Student: The target is a DUF1642 domain-containing protein from Enterococcus: MDLKKDQIDKKWMCSLKEDIWKACDYFDTKEEAIKAGLESAHRFNCNPDTEYLDDEMGSTPDEVVTEFLVGQINASAVPFCVDTLIENVQESAYDEGGEWADTYLDDVTKEDREELENLVFDWFIRNDYLPRWYTISSVEIIQSLNEF
The starting minibinder is: GSSSAERRTELLKAALAVIAKGRDILEEAGYEVKEVIVALDRLDDDDDDDDDERYIIYIFFEVEKGDDVDFFFEKVDFYVDQ

This is the structural model for those sequences.
Amino acid sequence: MDLKKDQIDKKWMCSLKEDIWKACDYFDTKEEAIKAGLESAHRFNCNPDTEYLDDEMGSTPDEVVTEFLVGQINASAVPFCVDTLIENVQESAYDEGGEWADTYLDDVTKEDREELENLVFDWFIRNDYLPRWYTISSVEIIQSLNEF
Amino acid sequence: GSSSAERRTELLKAALAVIAKGRDILEEAGYEVKEVIVALDRLDDDDDDDDDERYIIYIFFEVEKGDDVDFFFEKVDFYVDQ
């Protein structure tokens, strides 16, 4: 089963750069991402000639890692509004039927709108048409402190 | 600047008791503590009018027991009152 995109929504990841989030290790919580980031940075700093951070941090630096970022993955939503769909159908009906179509679909209930919305979203999910891009939120800087 | 360095020193002092206790617990469990790394996460809201400052201090212990290397983490939730 391919659960790629839905499985990473709201997960956390690490990065060395604020504008590049190419890591492929994902974590259920911010704390787990921080822990993994600290372990990865330490491992790299101990053996910079043989370790790399591309999977963990999206890139591999040429100097000691003393800070990194964590951020939360937000899967982009399908930009769909069921009310707009219904209005478009009503407009097309009025273009065809004029005043005979004045009340067409005026009786659609809230429950019926929700059902239609769910059917459309289910179609996007089932056919793998969900947006493939992500945004990153809640970005925080994790800095190693001197003196230990 | 200098306020950043002073803040860092204050946060390290706040963590010292946790570090000492963690070291004692790990050594009683038979670990040798090889390195302690202290990392800081400053939690700000964007556009925060009150300058509310919350820090989480992460304390990372690299330890050994026999030939095995292991890692332990603690955190300290630290608020700066104005």

Tutor: Every structure and outcome here is a computed prediction, unconfirmed by experiment.

Student: The first step mutates two binder strand residues, A39→S and F71→Q. The start has no reliable pose, so neither has known contacts. How does this variant fare?

Tutor: It is predicted to fare worse. It also lacks a reliable pose, so contacts cannot say why. We keep the start.

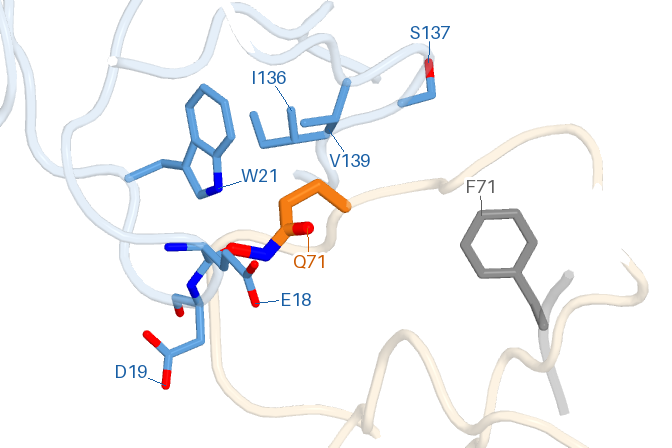
F71→Q near target W21 and I136, with the old binder laid onto the new pose, the old side chain gray, the new orange and target residues blue. Dashes in these pictures mark polar contacts in a single prediction; the description keeps to bonds found in a majority of the models.

Student: Still without known contacts, in which direction do R8→M in the helix and V38→A and F73→K in the strands push binding?

Tutor: Downward, in the prediction. Again no dependable pose offers an explanation, and the start remains our working design.

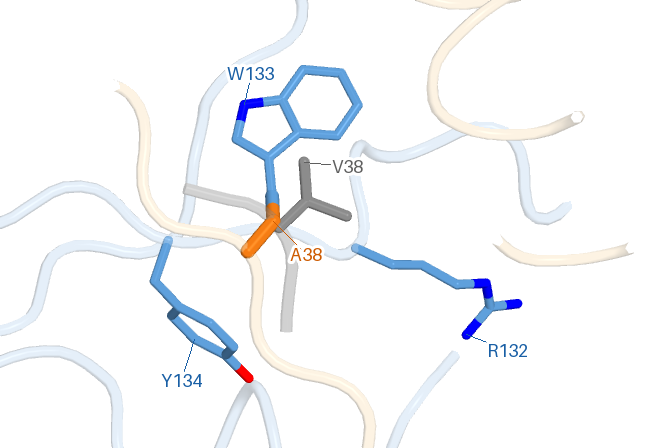
V38→A near target R132, W133 and Y134, with the old binder laid onto the new pose.

Student: From that same unplaced start, do R8→E and the first-strand mutations E35→D and I37→V reduce affinity?

Tutor: No, predicted affinity increases, and a pose emerges. Binder D35 and V37 rest against target H42, while E8 grazes target L145. Shorter strand side chains may fit better beside that histidine, though no mutation is isolated. All three carry forward.

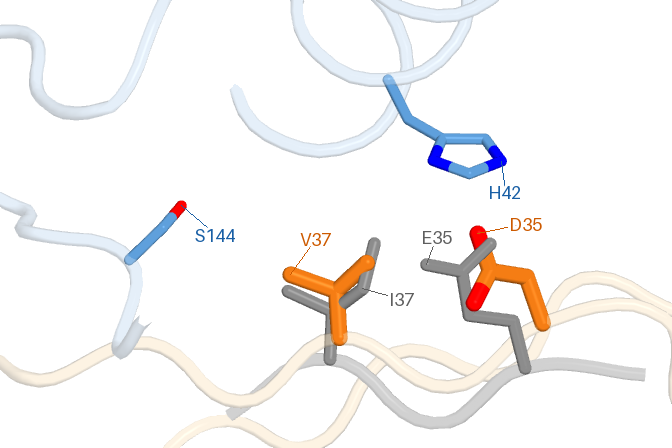
I37→V and E35→D with target H42 and S144.

Student: Next come L40→V and F60→L. L40 pairs backbones with target Q143 and touches target L145; F60, on the second strand, meets target E39 and H42. How does this compare?

Tutor: It is predicted to fare far better, and both stay. V40 keeps the same contacts, while L60 lies against target L38 and E39. Binder L11 reaches target L145 and binder K75 reaches target E31, as contacts with target F148 disappear. Less bulk may let the sheet settle against the target helix.

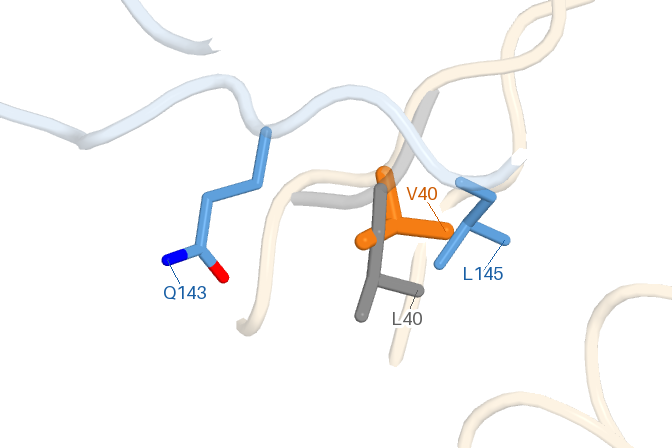
L40→V with target Q143 and L145.

Student: D35 leans on target H42, and V36 just brushes target N146. Which way do D35→F and V36→I move binding?

Tutor: Downward, by the prediction, so both are dropped. F35 touches target H42 and E147, and I36 touches target F148 and hydrogen-bonds to its backbone. Engaging the target's tail more extensively brings no gain, and the contacts don't reveal why.

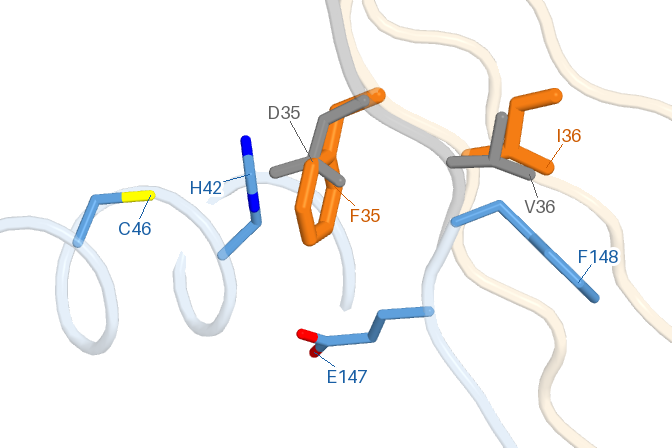
D35→F and V36→I with target H42, C46, E147 and F148.

Student: Do E8→R and V40→M weaken binding? Both old residues touch target L145, and V40 pairs with the target Q143 backbone.

Tutor: No, modelled affinity rises, and both join the working design. R8 hydrogen-bonds to the backbone of target L145 and N146. M40 keeps the pairing and adds packing against Q143, although binder L11 loses L145. Arginine's hydrogen-bond donors and methionine's reach could each contribute.

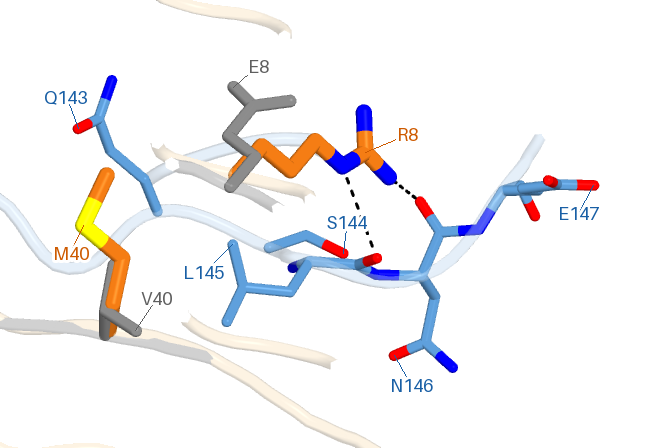
V40→M and E8→R beside target Q143 through E147.

Student: How about E10→I with V36→I? Helix residue E10 has no steady contact, and V36's backbone now bonds to target N146.

Tutor: The prediction is worse, so neither stays. I10 remains out of contact and I36 keeps that bond, leaving the drop unexplained. V36→I has now featured in two setbacks, though never alone.

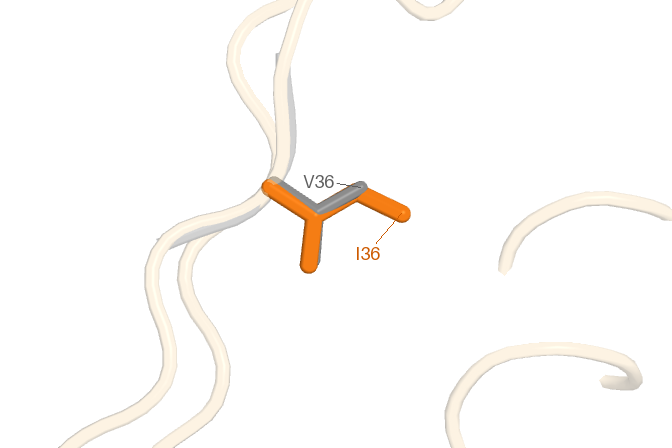
V36→I, with no target residue close enough to draw.

Student: Where do I25→R, D44→K and F73→M send binding? Helix residue I25 and loop residue D44 lack steady contacts; F73, on the third strand, lies against target I34 and K35.

Tutor: Upward, as modelled, and all three are kept. M73 touches target E31 and K35, binder F71 gains a backbone hydrogen bond to target K35, and binder L11 regains target L145. Flexible methionine may fit the helix better. R25 and K44 make no steady contact, but could help by offsetting the charge repulsion between two acidic proteins.

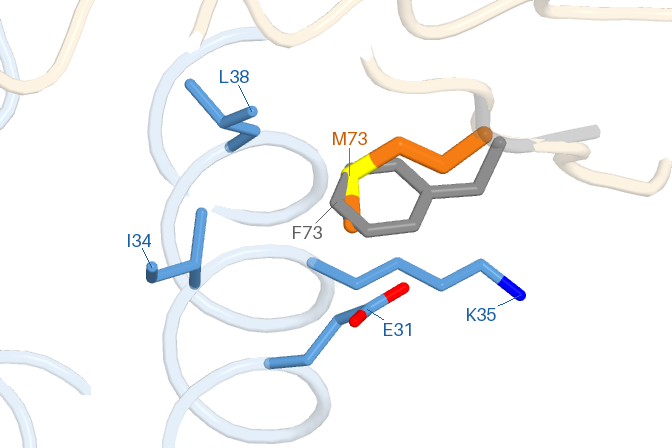
F73→M with target E31, I34, K35 and L38.

Student: Do D35→N, A39→E and K75→R cost affinity? D35 touches target H42, A39 sits against target L38, and K75 forms a salt bridge with target E31.

Tutor: Yes, predicted affinity falls sharply and the pose becomes unreliable, so we discard them. I suspect glutamate puts bulk and charge against a leucine where alanine fitted, but the other mutations may share the blame.

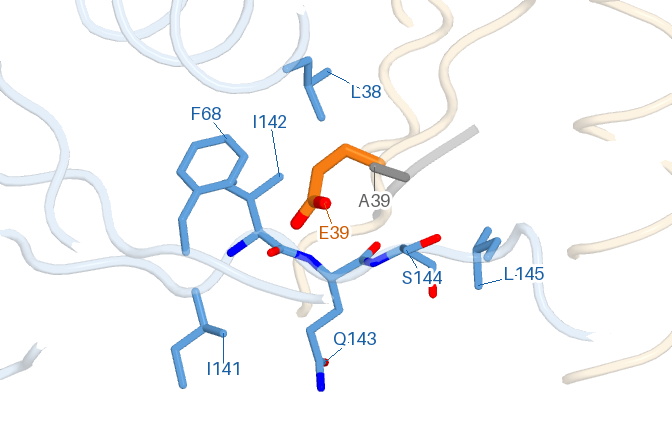
A39→E near target L38, F68 and I142, with the variant laid onto the earlier pose.

Student: Now M40→L, E62→R and K75→N. M40 covers target Q143 and L145, E62 hydrogen-bonds to target H42, and K75 pairs with target E31. How does this fare?

Tutor: Far worse in the prediction; none is kept. R62 and N75 hardly reach their partners. L40 retains the backbone pairing but trades side-chain contact with Q143 for target F148, and binder R8 and L11 move from target L145 to F148. Lost polar contacts and a rearranged tail could both matter.

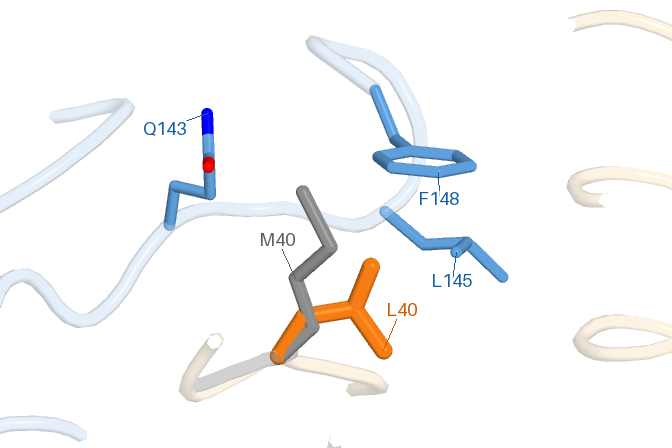
M40→L with target Q143, L145 and F148.

Student: R8 now bonds to the target S144 backbone, touches target L145 and forms a salt bridge with target E147. Helix residue A17 and loop residue D51 lack steady contacts. Which way do R8→K, A17→P and D51→N push binding?

Tutor: Nowhere; predicted binding stays about level, and the working design stands. K8 keeps only the L145 contact, while P17 and N51 gain none. Arginine's polar bonds thus look dispensable here, even though proline also risks disturbing the helix.

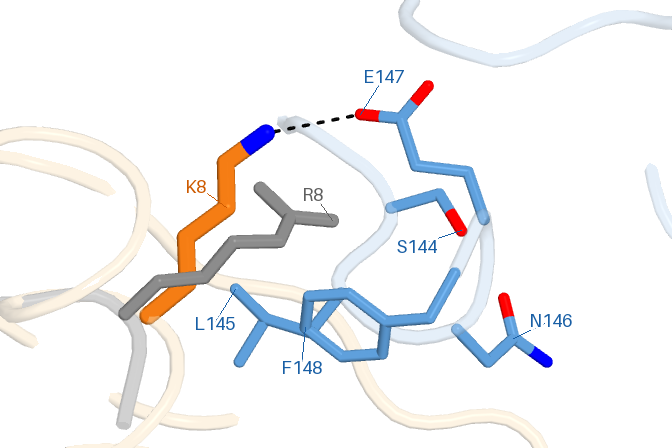
R8→K beside target S144 through F148.

Student: Do M40→Y, K75→T and Q82→N lower affinity? M40 lies along target Q143 and L145, K75 bridges to target E31, and terminal Q82 has no steady partner.

Tutor: No, computed affinity is about steady, and we keep the working design. Y40 preserves the contacts and adds a hydrogen bond to Q143, T75 only skims E31, and N82 stays free. Either the salt bridge matters little or tyrosine compensates.

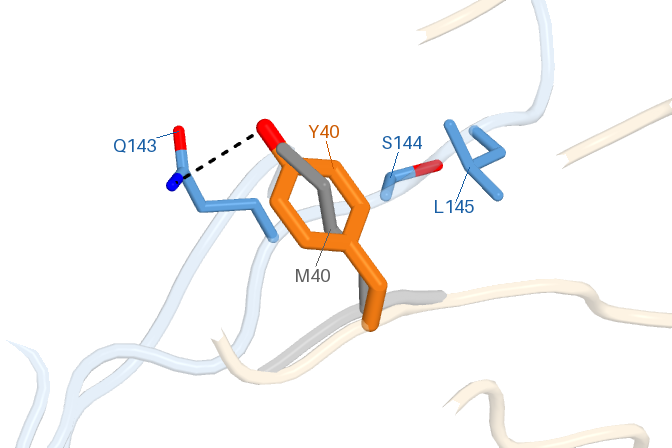
M40→Y with target Q143, S144 and L145.

Student: How does R8→W, M40→H and F71→N compare? R8 holds target S144, L145 and E147, and M40 meets target Q143 and L145. F71 touches target E39 and bonds through its backbone to target K35.

Tutor: It is predicted to fare far worse and is dropped. H40 makes the same contacts as tyrosine, and N71 keeps phenylalanine's. W8 retains only L145, which binder L11 loses. Tryptophan's bulk or the loss of nonpolar surface at 40 and 71 might be responsible.

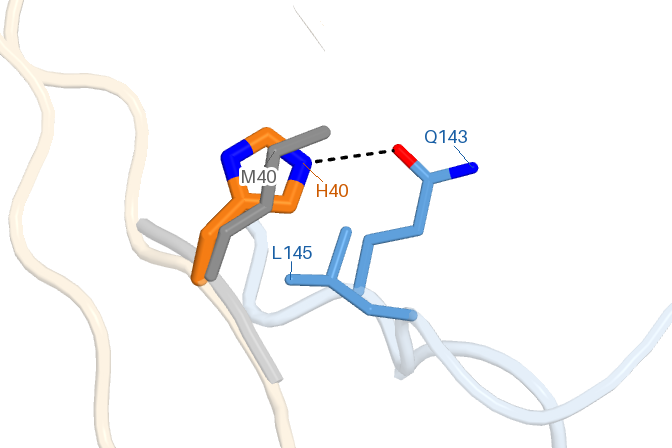
M40→H with target Q143 and L145.

Student: Helix residue L11 touches target L145, and strand residue D41 touches target I142 and the like-charged E140. Which way do L11→V and D41→M move binding?

Tutor: Downward, as computed, so neither stays. M41 removes the repulsion and adds target I34, and V11 still reaches L145. However, binder R8 loses its bond to target S144 and binder M73 loses target E31. Slight repositioning may outweigh the charge relief.

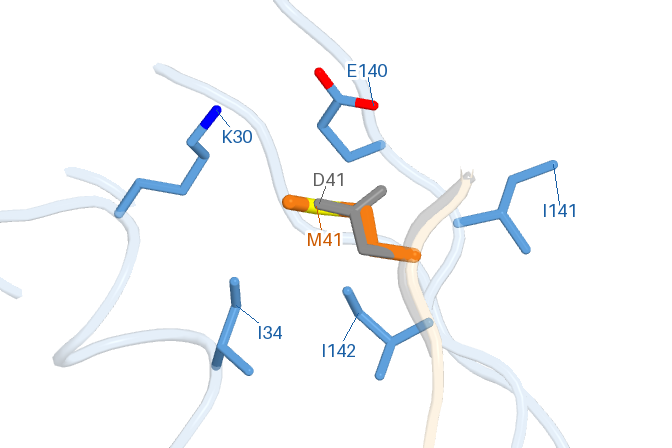
D41→M with target K30, I34, E140, I141 and I142.

Student: Do L12→V and A39→Q reduce affinity? L12 reaches target L145 from the helix, and A39 faces target L38.

Tutor: Yes, predicted affinity drops steeply, no trustworthy pose remains, and both are rejected. Glutamine is neutral, so its resemblance to the glutamate result suggests crowding at 39, though shortening L12 could also hurt.

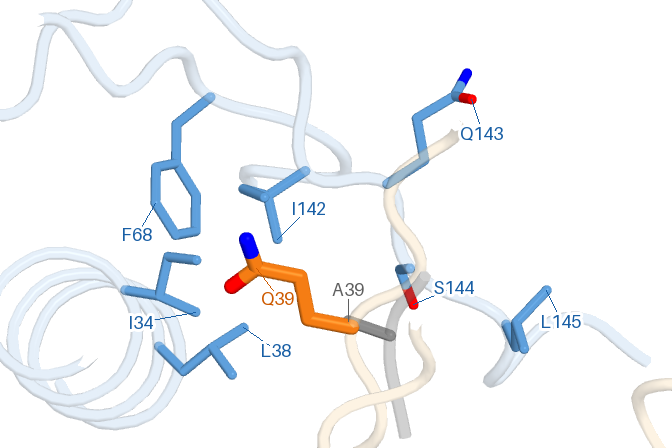
A39→Q near target I34, L38 and F68, with the variant laid onto the earlier pose.

Student: How does R8→K fare with V37→I? R8 contacts target S144, L145 and E147, while V37 sits against target H42.

Tutor: Worse, by the prediction, so both are dropped. I37 still touches H42, but K8 has no steady contact, and binder L11 and M73 lose target L145 and E31 respectively. Since lysine was tolerated in another combination, suspicion falls on isoleucine's extra bulk.

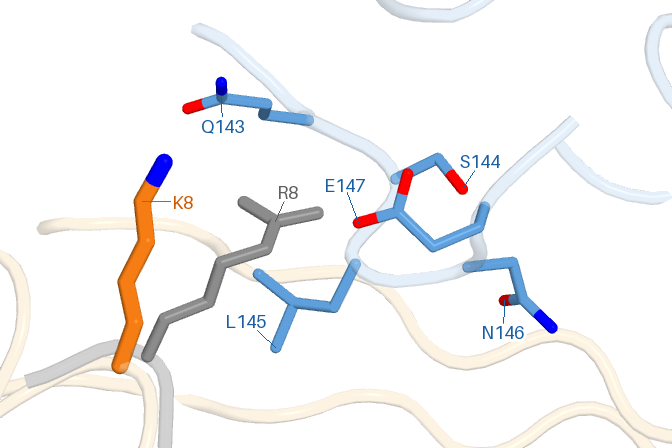
R8→K beside target Q143 through E147.

Student: In which direction do M40→K, D41→Q and E62→N push binding? M40 meets target Q143 and L145, D41 meets target E140 and I142, and E62 bonds to target H42.

Tutor: Downward in the model, and none carries forward. K40 keeps methionine's contacts, Q41 hydrogen-bonds to E140, and N62 still bonds to H42. The contacts give no clear cause, although lysine's charge may sit poorly beside L145.

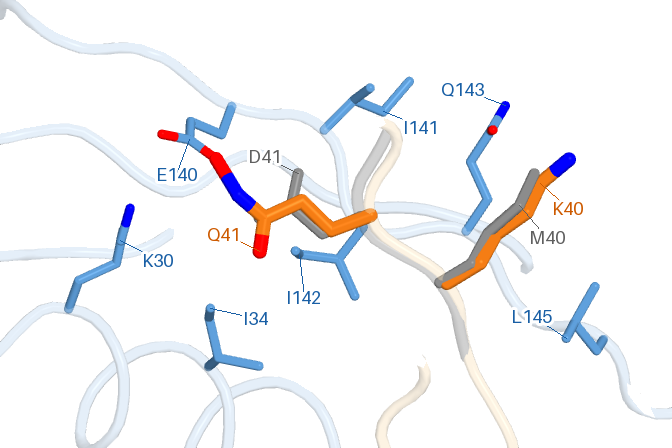
M40→K and D41→Q with target I34, E140, I142, Q143 and L145.

Student: Which design is best overall, and what does this target want?

Tutor: The best comes from the eighth step, with a confident modelled interface and far better predicted binding than the start: GSSSAERRTELLKAALAVIAKGRDRLEEAGYEVKDVVVAMDRLKDDDDDDDDERYIIYILFEVEKGDDVDFFMEKVDFYVDQ

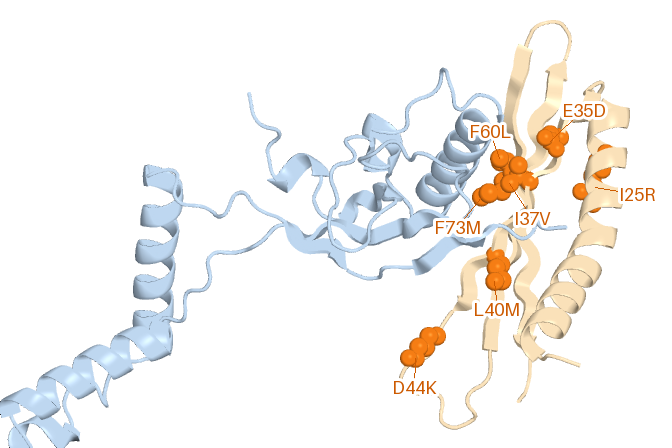
The final complex, with the target pale blue, the binder pale orange and side chains differing from the start as orange spheres.

Tutor: The predictions favor a binder strand whose backbone pairs with target Q143 and L145, through M40 and V38. Nonpolar binder L11, L12 and M40 gather around target L145, with R8 alongside. Tyrosine at 40 and lysine at 8 are tolerated in some combinations.

Against the target helix, they favor compact binder residues: A39 at L38, and V37 and D35 at H42, where binder E62 supplies a hydrogen bond. Binder Y58, L60, F71 and M73 provide nonpolar cover between target E31 and E39, while binder K75's salt bridge may be optional.

They argue most strongly against long side chains at binder position 39, and also against isoleucine at 36 or 37 and shortening L11 or L12. Variants that contact target F148 more or replace binder D41 bring no predicted gain. Because mutations always come in groups, each preference remains an inference.